User: What surface does this minibinder cover on its target, a ParB N-terminal domain-containing protein from Actinomycetes?

Target: MSQREFFQFLAYRWDVTKAQQIAATLPVHRFDPQPWFGWLNAVALNEEHISTVDLDRPIIAVRLREAEGNAMIIDGWHRIARAQREGVTALPIVVLSEDQEYQVRIFGGDKPGKHGS

Starting binder: DFYEKNKRLLKLVFKFMDGEEMTDEEFEEMIKLLEEVIREMGDEFSEQEKRLYYKFMKVGKESGELKEILKFFMKLNNENQ

A model of the two together, with the target as the first chain:
């Protein structure tokens, strides 16, 4: 039995389970995670899990239209934390387009939640 | 409007998190927008979450520990493996 995974950033929430399904159909690239190391202090991580995550499992980022197409990582923060600890300079990544991001967005920006608007 | 506030907030938060210099005015604007966004999205947060957010905002403004406050806003469902 799988549970739905999500990621929240400010007033945005994404369906990570759906993002993983879409990501499975997309090309895998590699990126240097170093620019994201400064973000790690703002993510609630399970410290015990950092050493056990699979670095070969692709990170998922989404291009967020409201940030002028800049990417936001929605899956893989423990892998980024592990990369920082171990000096890893390249991780696999899949990037969802702005349209794909909007599909997996549960709410935020111009996409209302179920309660409101 | 709320959509435009979100766009501006994102720009400021990315600037802050990427380590770019922020003026005092930009920092205060970011804090104000964080407060407004959580207030306007209140239906998505429990009363307990709201109280924790406002408590952390007060501490963050006084101590400059904003990254701890952003943890409230950056949540992942358990075990992103």
């Amino acid at each position: 039995m799988s549970q739905r995974e999500f990621f929240q950033f400010l007033a945005y929430r994404w369906d990570v389970t759906k993002a993983q399904q879409i990501a499975a159909t997309l090309p895998v690239h590699r990126f240097d995670p170093q620019p994201w190391f400064g973000w790690l202090n703002a993510v609630a991580l399970n410290e015990e899990h950092i050493s056990t995550v699979d670095l070969d499992r692709p990170i998922i980022a989404v291009r967020l239209r409201e940030a002028e197409g800049n990417a936001m990582i929605i899956d893989g923060w423990h892998r980024i934390a592990r990369a920082q600890r171990e000096g890893v300079t390249a991780l696999p990544i899949v990037v969802l387009s702005e349209d794909q991001e909007y599909q997996v967005r549960i709410f935020g920006g111009d996409k209302p939640g179920k309660h409101g608007s | 409007d709320f959509y435009e506030k979100n766009k501006r907030l994102l720009k400021l938060v990315f600037k802050f998190m990427d380590g770019e210099e922020m003026t005092d005015e930009e920092f205060e604007e970011m804090i104000k927008l964080l407060e407004e966004v959580i207030r306007e999205m209140g239906d998505e947060f429990s009363e307990q979450e709201k109280r924790l957010y406002y408590k952390f905002m007060k501490v963050g403004k006084e101590s400059g520990e904003l990254k701890e406050i952003l943890k409230f806003f950056m949540k992942l469902n358990n075990e992103n493996q």

Expert: It covers an exposed strand edge around target F6 to F9, the turn that follows, and a neighboring hydrophobic patch that includes W39, A42 and L64. The binder's first helix lies across the patch, and its C-terminal strand pairs with the target's strand. All structures and outcomes here are predictions, not measurements.

User: What happens with Y3L in the first helix, F45M in a loop and E79L in the strand?

Expert: The design ranks about level with the start, which remains the working design. Position 3 trades target E66 for G109 and D110, position 45 loses a faint touch on target Q8, and position 79 loosens against target H49. Individual effects may be small or may cancel.

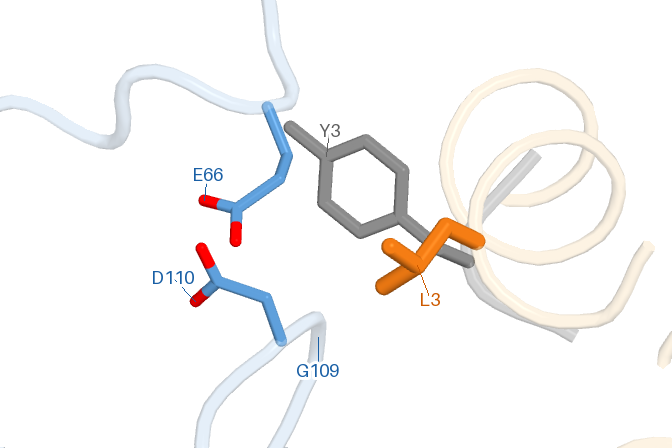
Y3L near target E66, G109 and D110, with the old side chain gray, the new one orange and target residues blue. In every panel, a dashed line is a polar contact in that particular model; a bond that most other predictions lack is treated as absent in the text.

User: What about L10W and F14M in the first helix, with F73N in the fourth?

Expert: The ranking is essentially unchanged, so none is kept. Binder W10 reaches additional target residues, including W14 and M72, while M14 gives up target F9. N73 still hydrogen-bonds to the backbone of target F9 and L10, but strand pairing farther along is lost, perhaps offsetting the added packing.

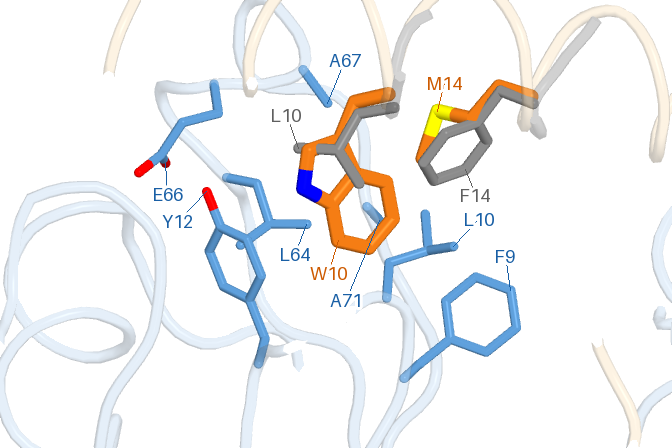
L10W and F14M among target F9, Y12, L64 and A67.

User: And M74Q, at the start of the binder's strand?

Expert: It ranks lower. Methionine nestles among target F7, F9, W39, A42, V43 and W77; glutamine finds no lasting contact, and the binder repositions. A polar amide probably suits this greasy pocket poorly.

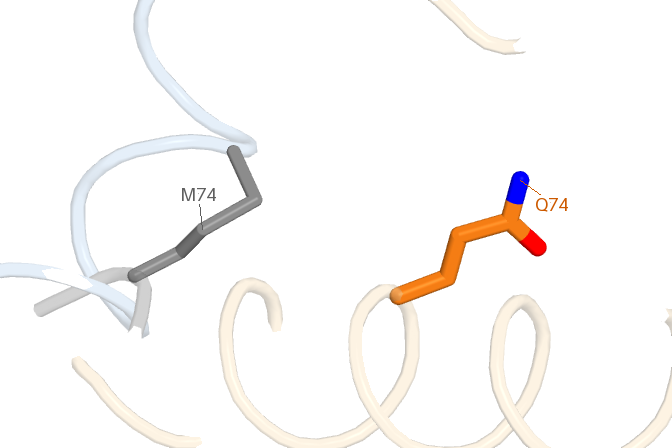
M74Q, with the old binder superimposed on the new pose.

User: How does F14Y fare in the first helix?

Expert: The calculation favors it, and it becomes the working design. The ring stays against target F9 and W39, adds A67 and N70, and hydrogen-bonds to the backbone of target A71. The hydroxyl plausibly supplies a polar anchor without sacrificing aromatic packing. Elsewhere, binder E49 gains a salt bridge to target R13.

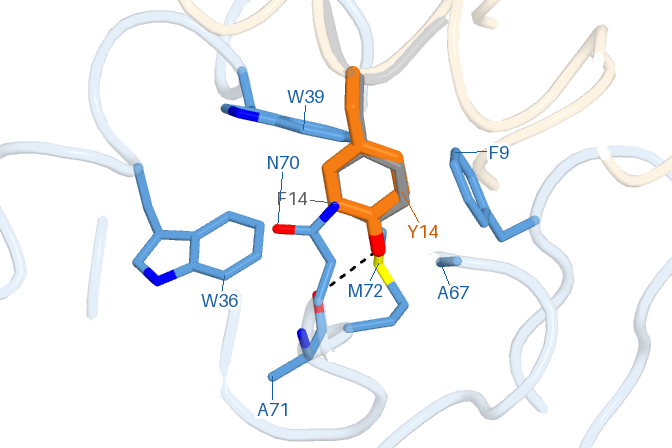
F14Y with target F9, W39, A67, N70 and A71.

User: What do M17Q in the first helix, F45W in the loop and Q81K at the tail do?

Expert: Together they rank below the working design. Q17 keeps methionine's contact with target W39 but loses A42. W45 only grazes the target, and K81 replaces contact with target H78 by glancing touches. Reduced hydrophobic cover at 17 may contribute, though it is not isolated.

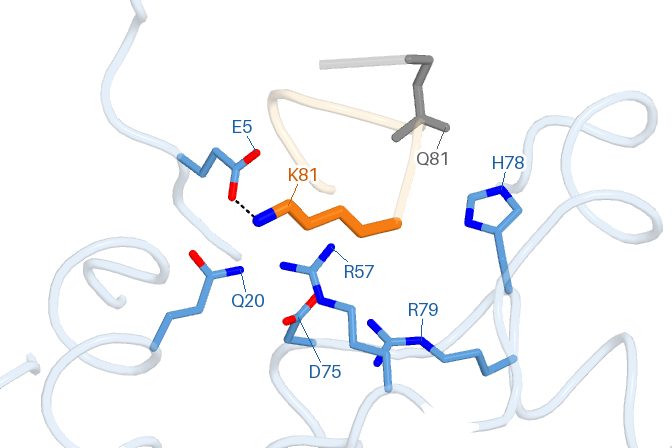
Q81K near target E5, R57, H78 and R79, with the old binder overlaid on the new pose.

User: What about F73V alone?

Expert: It is strongly disfavored. F73 rests against target L10, and its backbone bonds to target F9 and L10. With valine these contacts vanish and the binder sits differently. Since asparagine was tolerated in an earlier combination, a ring seems not to be essential; valine's branching may disturb the local backbone.

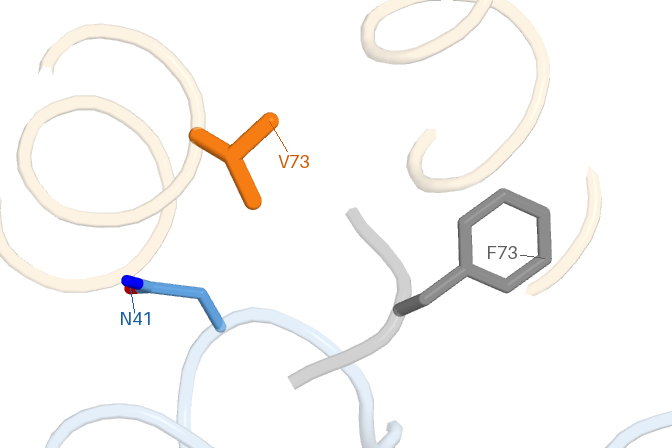
F73V near target N41, with the old binder overlaid on the new pose.

User: And M17L, with N77V and E79D in the strand?

Expert: This design ranks higher, and all three join Y14 in the working design. L17 preserves contact with target W39 and A42. V77, a good strand former, stays paired with target F6 while dropping asparagine's bond to target R4. D79 now pairs with that arginine's backbone and lies against target F6, where glutamate had no stable contact. Longer strand pairing may explain the gain, but no single substitution can be credited.

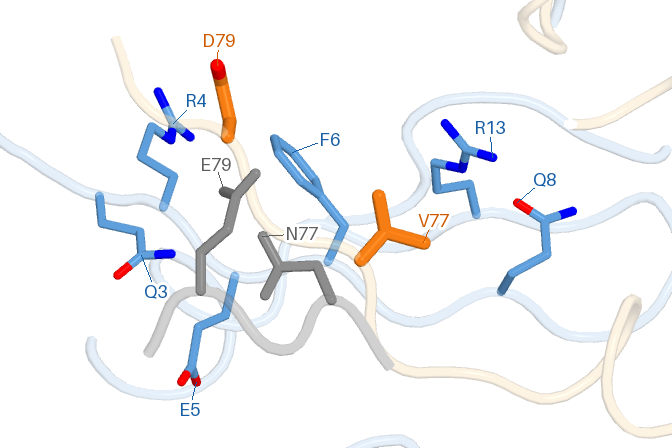
N77V and E79D alongside target R4, E5 and F6.

User: How does N6F do in the first helix?

Expert: It ranks lower. Phenylalanine still touches target Y12 and reaches G109, but cannot make asparagine's hydrogen bond to that tyrosine. The extra bulk apparently does not compensate.

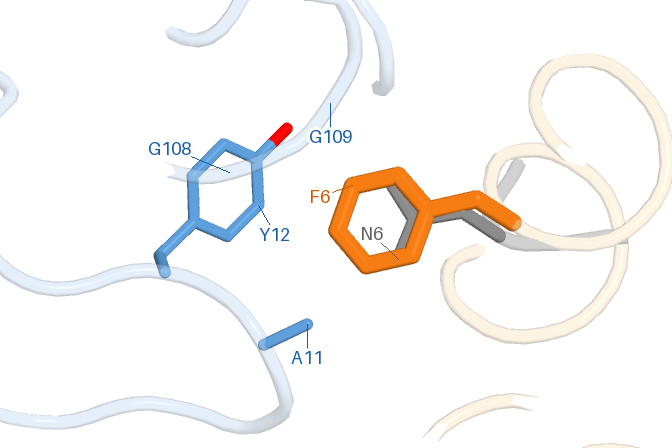
N6F beside target Y12 and G109.

User: What does L17E do?

Expert: It ranks far lower. Leucine covers target W39 and A42, whereas the glutamate design has no reliable placement from which to read contacts. Burying a charge against that nonpolar surface is a likely cost.

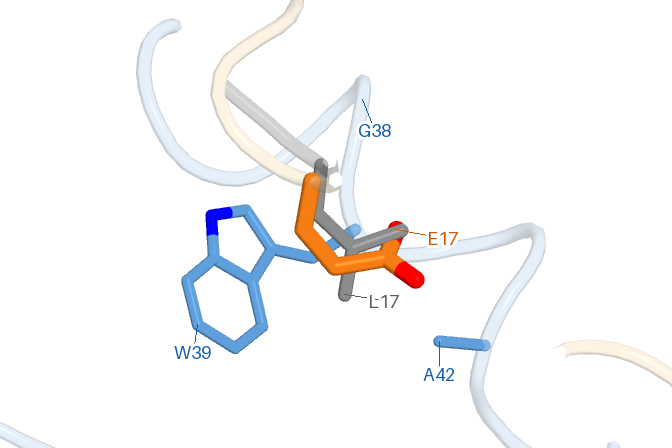
L17E with target G38, W39 and A42.

User: And K71N, in the fourth helix?

Expert: The calculation disfavors it. Lysine lies along target A42, V43 and A44. Asparagine adds hydrogen bonds to the backbone of target N41 and A42 but keeps only the packing against A44. Lysine's long carbon chain may matter more than those bonds, although polar contacts elsewhere also disappear.

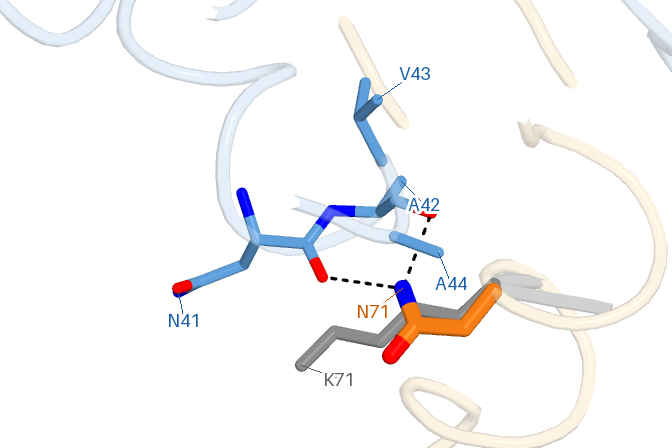
K71N beside target N41, A42, V43 and A44.

User: What about L10Y in the binder's first helix?

Expert: It falls far below the working design. Tyrosine retains target F9, Y12 and L64 but loses E66 and A67, and binder N6 loses its hydrogen bond to target Y12. Size alone is an unlikely explanation, since tryptophan was tolerated in combination with F14M and F73N. The hydroxyl, or the fit beside binder Y14, may be responsible.

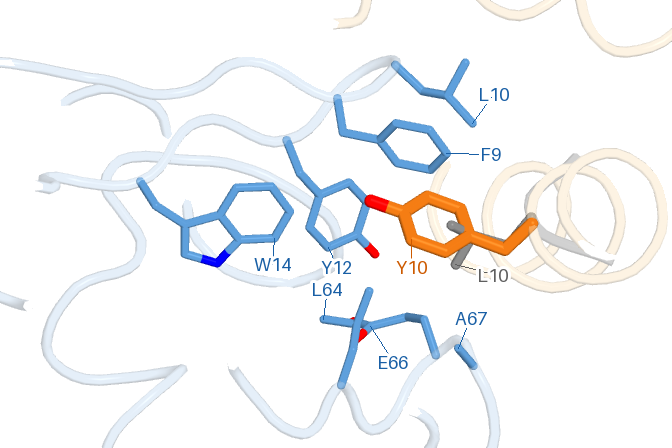
Binder L10Y among target F9, Y12, L64, E66 and A67.

User: How do K75G and V77A in the strand fare with Q81M?

Expert: They rank lower. Backbone pairing with target Q8 and F6 survives, but A77 loses valine's packing against that phenylalanine, and position 81 stays peripheral. Glycine and alanine may also make a less stable strand, though their effects cannot be separated.

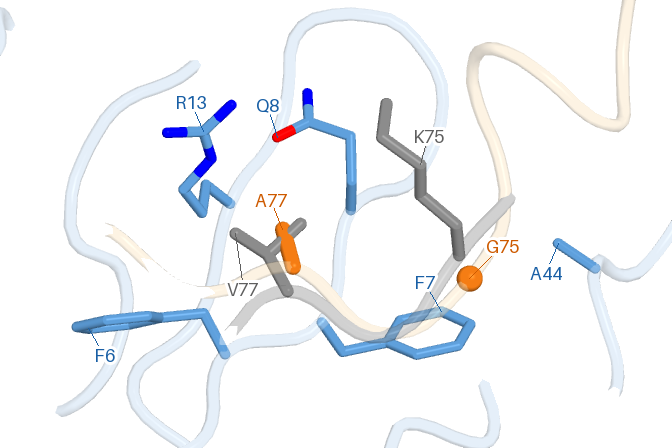
K75G and V77A opposite target F6, F7 and Q8.

User: What about E44S in the loop, with F73N and M74W?

Expert: The combination is disfavored. S44 loses target F107 and G113, N73 has no persistent partner, and W74 meets target N41 instead of filling methionine's pocket, with the whole binder displaced. Tryptophan may be too bulky there, but the other substitutions could contribute.

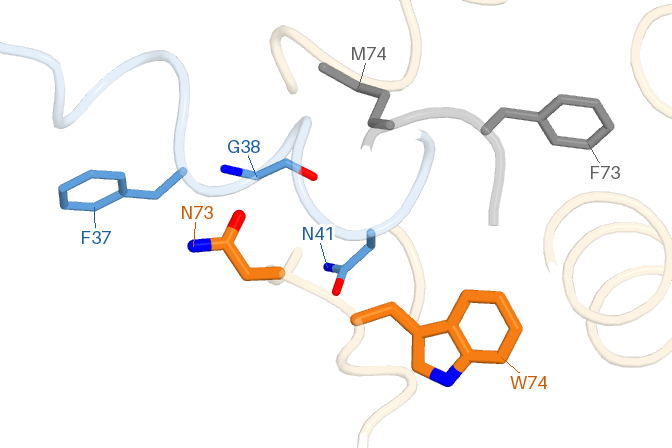
M74W and F73N near target F37, G38 and N41, with the old binder overlaid on the new pose.

User: And L9H, in the first helix?

Expert: It ranks lower. Binder L9 sits against target L10, which histidine only skims. The more polar ring is probably a poorer partner for that aliphatic side chain.

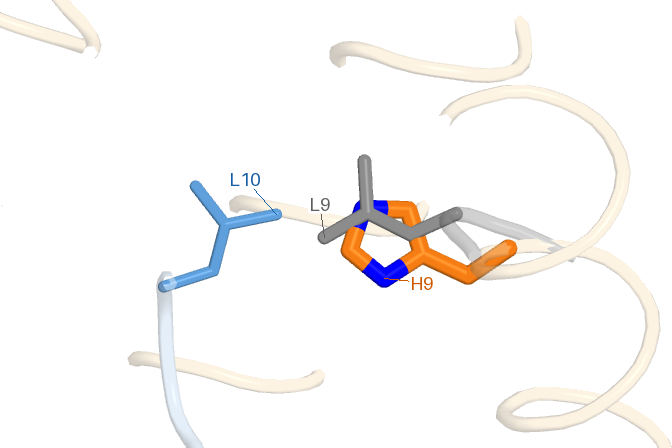
L9H next to target L10.

User: What happens with E49Q in the third helix, plus D79E and Q81R?

Expert: The calculation strongly disfavors them. Q49 loses the salt bridge to target R13, E79 leaves target R4 and F6 for A44, and R81 has no stable contact. The binder moves, pulling its L10 away from target F9, L64 and A67. Losing either the bridge or the strand pairing could be the trigger.

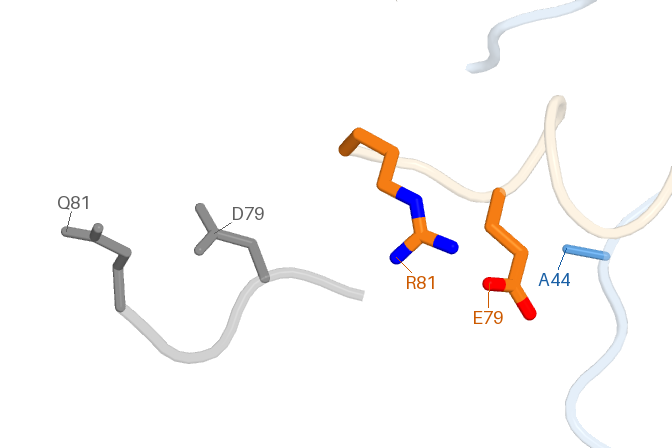
D79E and Q81R with target A44, the old binder superimposed on the new pose.

User: How does V13I do in the first helix?

Expert: It ranks below the working design. Both side chains touch target F9 and L10, so the local contacts do not explain this. The extra carbon might nudge the helix, as binder L10 loses target A67.

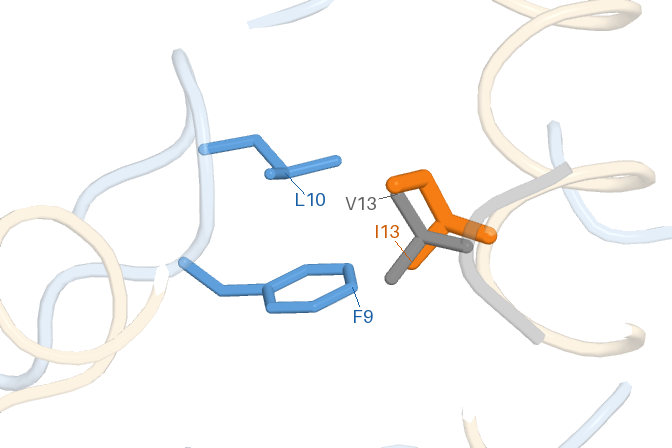
V13I against target F9 and L10.

User: And E44D in the loop?

Expert: It is disfavored. Aspartate keeps the charge and the contact with target F107 but no longer reaches G113, suggesting that length matters here.

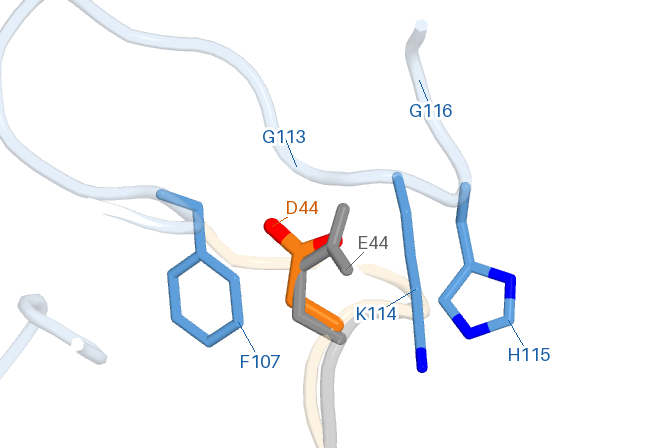
E44D near target F107 and G113.

User: What does K75R do in the strand?

Expert: It ranks far higher and enters the working design. The contacts offer no clear reason: backbone pairing with target Q8 is unchanged, and the arginine lies close to target R13, a like charge that would ordinarily repel it.

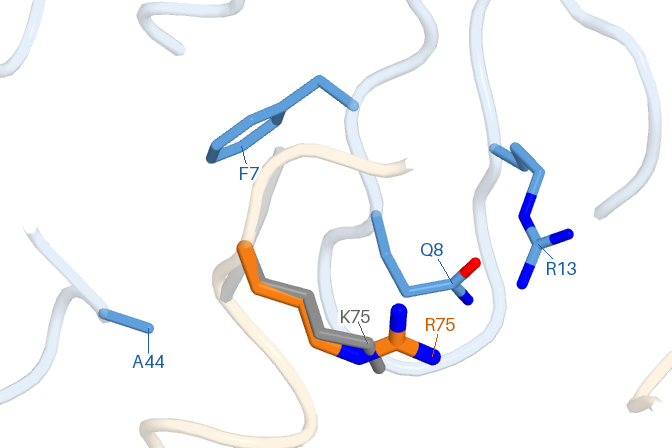
K75R with target F7, Q8, R13 and A44.

User: What about N6Y in the first helix?

Expert: It ranks lower. Tyrosine touches target A11 and G109, giving up asparagine's packing and hydrogen bond with target Y12. As with phenylalanine, the missing bond is a plausible cause.

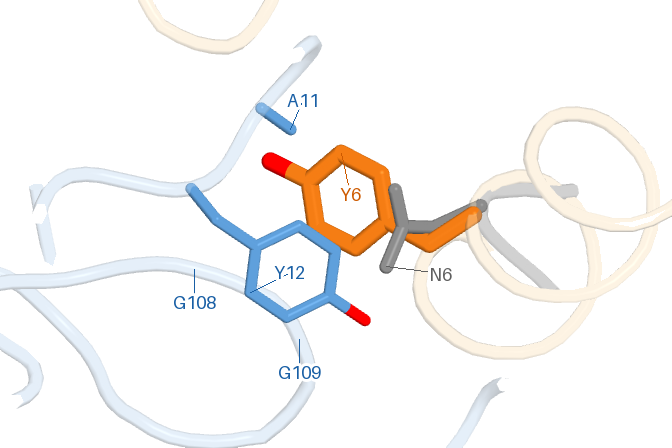
N6Y near target A11, Y12 and G109.

User: Which design comes out best overall?

Expert: The one carrying F14Y, M17L, K75R, N77V and E79D. It ranks far above the start, and its interface is confidently predicted.

Its sequence: DFYEKNKRLLKLVYKFLDGEEMTDEEFEEMIKLLEEVIREMGDEFSEQEKRLYYKFMKVGKESGELKEILKFFMRLVNDNQ

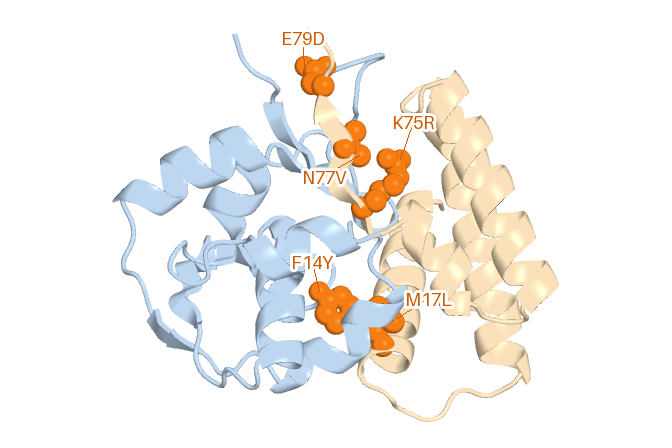
The final complex, with the target pale blue, the binder pale orange and side chains that differ from the start as orange spheres.

User: What does this target want from a binder?

Expert: The predictions favor a first helix that presents aliphatic L9, L10, V13 and L17 to the patch around target F9, L10 and W39. Binder Y14 adds an aromatic ring with a hydrogen bond to the target backbone, and the small polar N6 bonds to target Y12.

They also favor a strand paired with target R4, F6 and Q8, carrying R75 and, supported as a group with L17, V77 and D79. At its base, binder F73 holds the target's turn, flexible M74 fills the hydrophobic pocket, and K71 supplies a long side chain. At the rim, binder E44 provides reach and E49 complements target R13.

The calculation argues against charge at binder position 17, glutamine at 74, histidine at 9, aromatic rings at 6, tyrosine at 10 and valine at 73. Even conservative changes need care, since lengthening V13 or shortening E44 by a single carbon lowers the predicted ranking.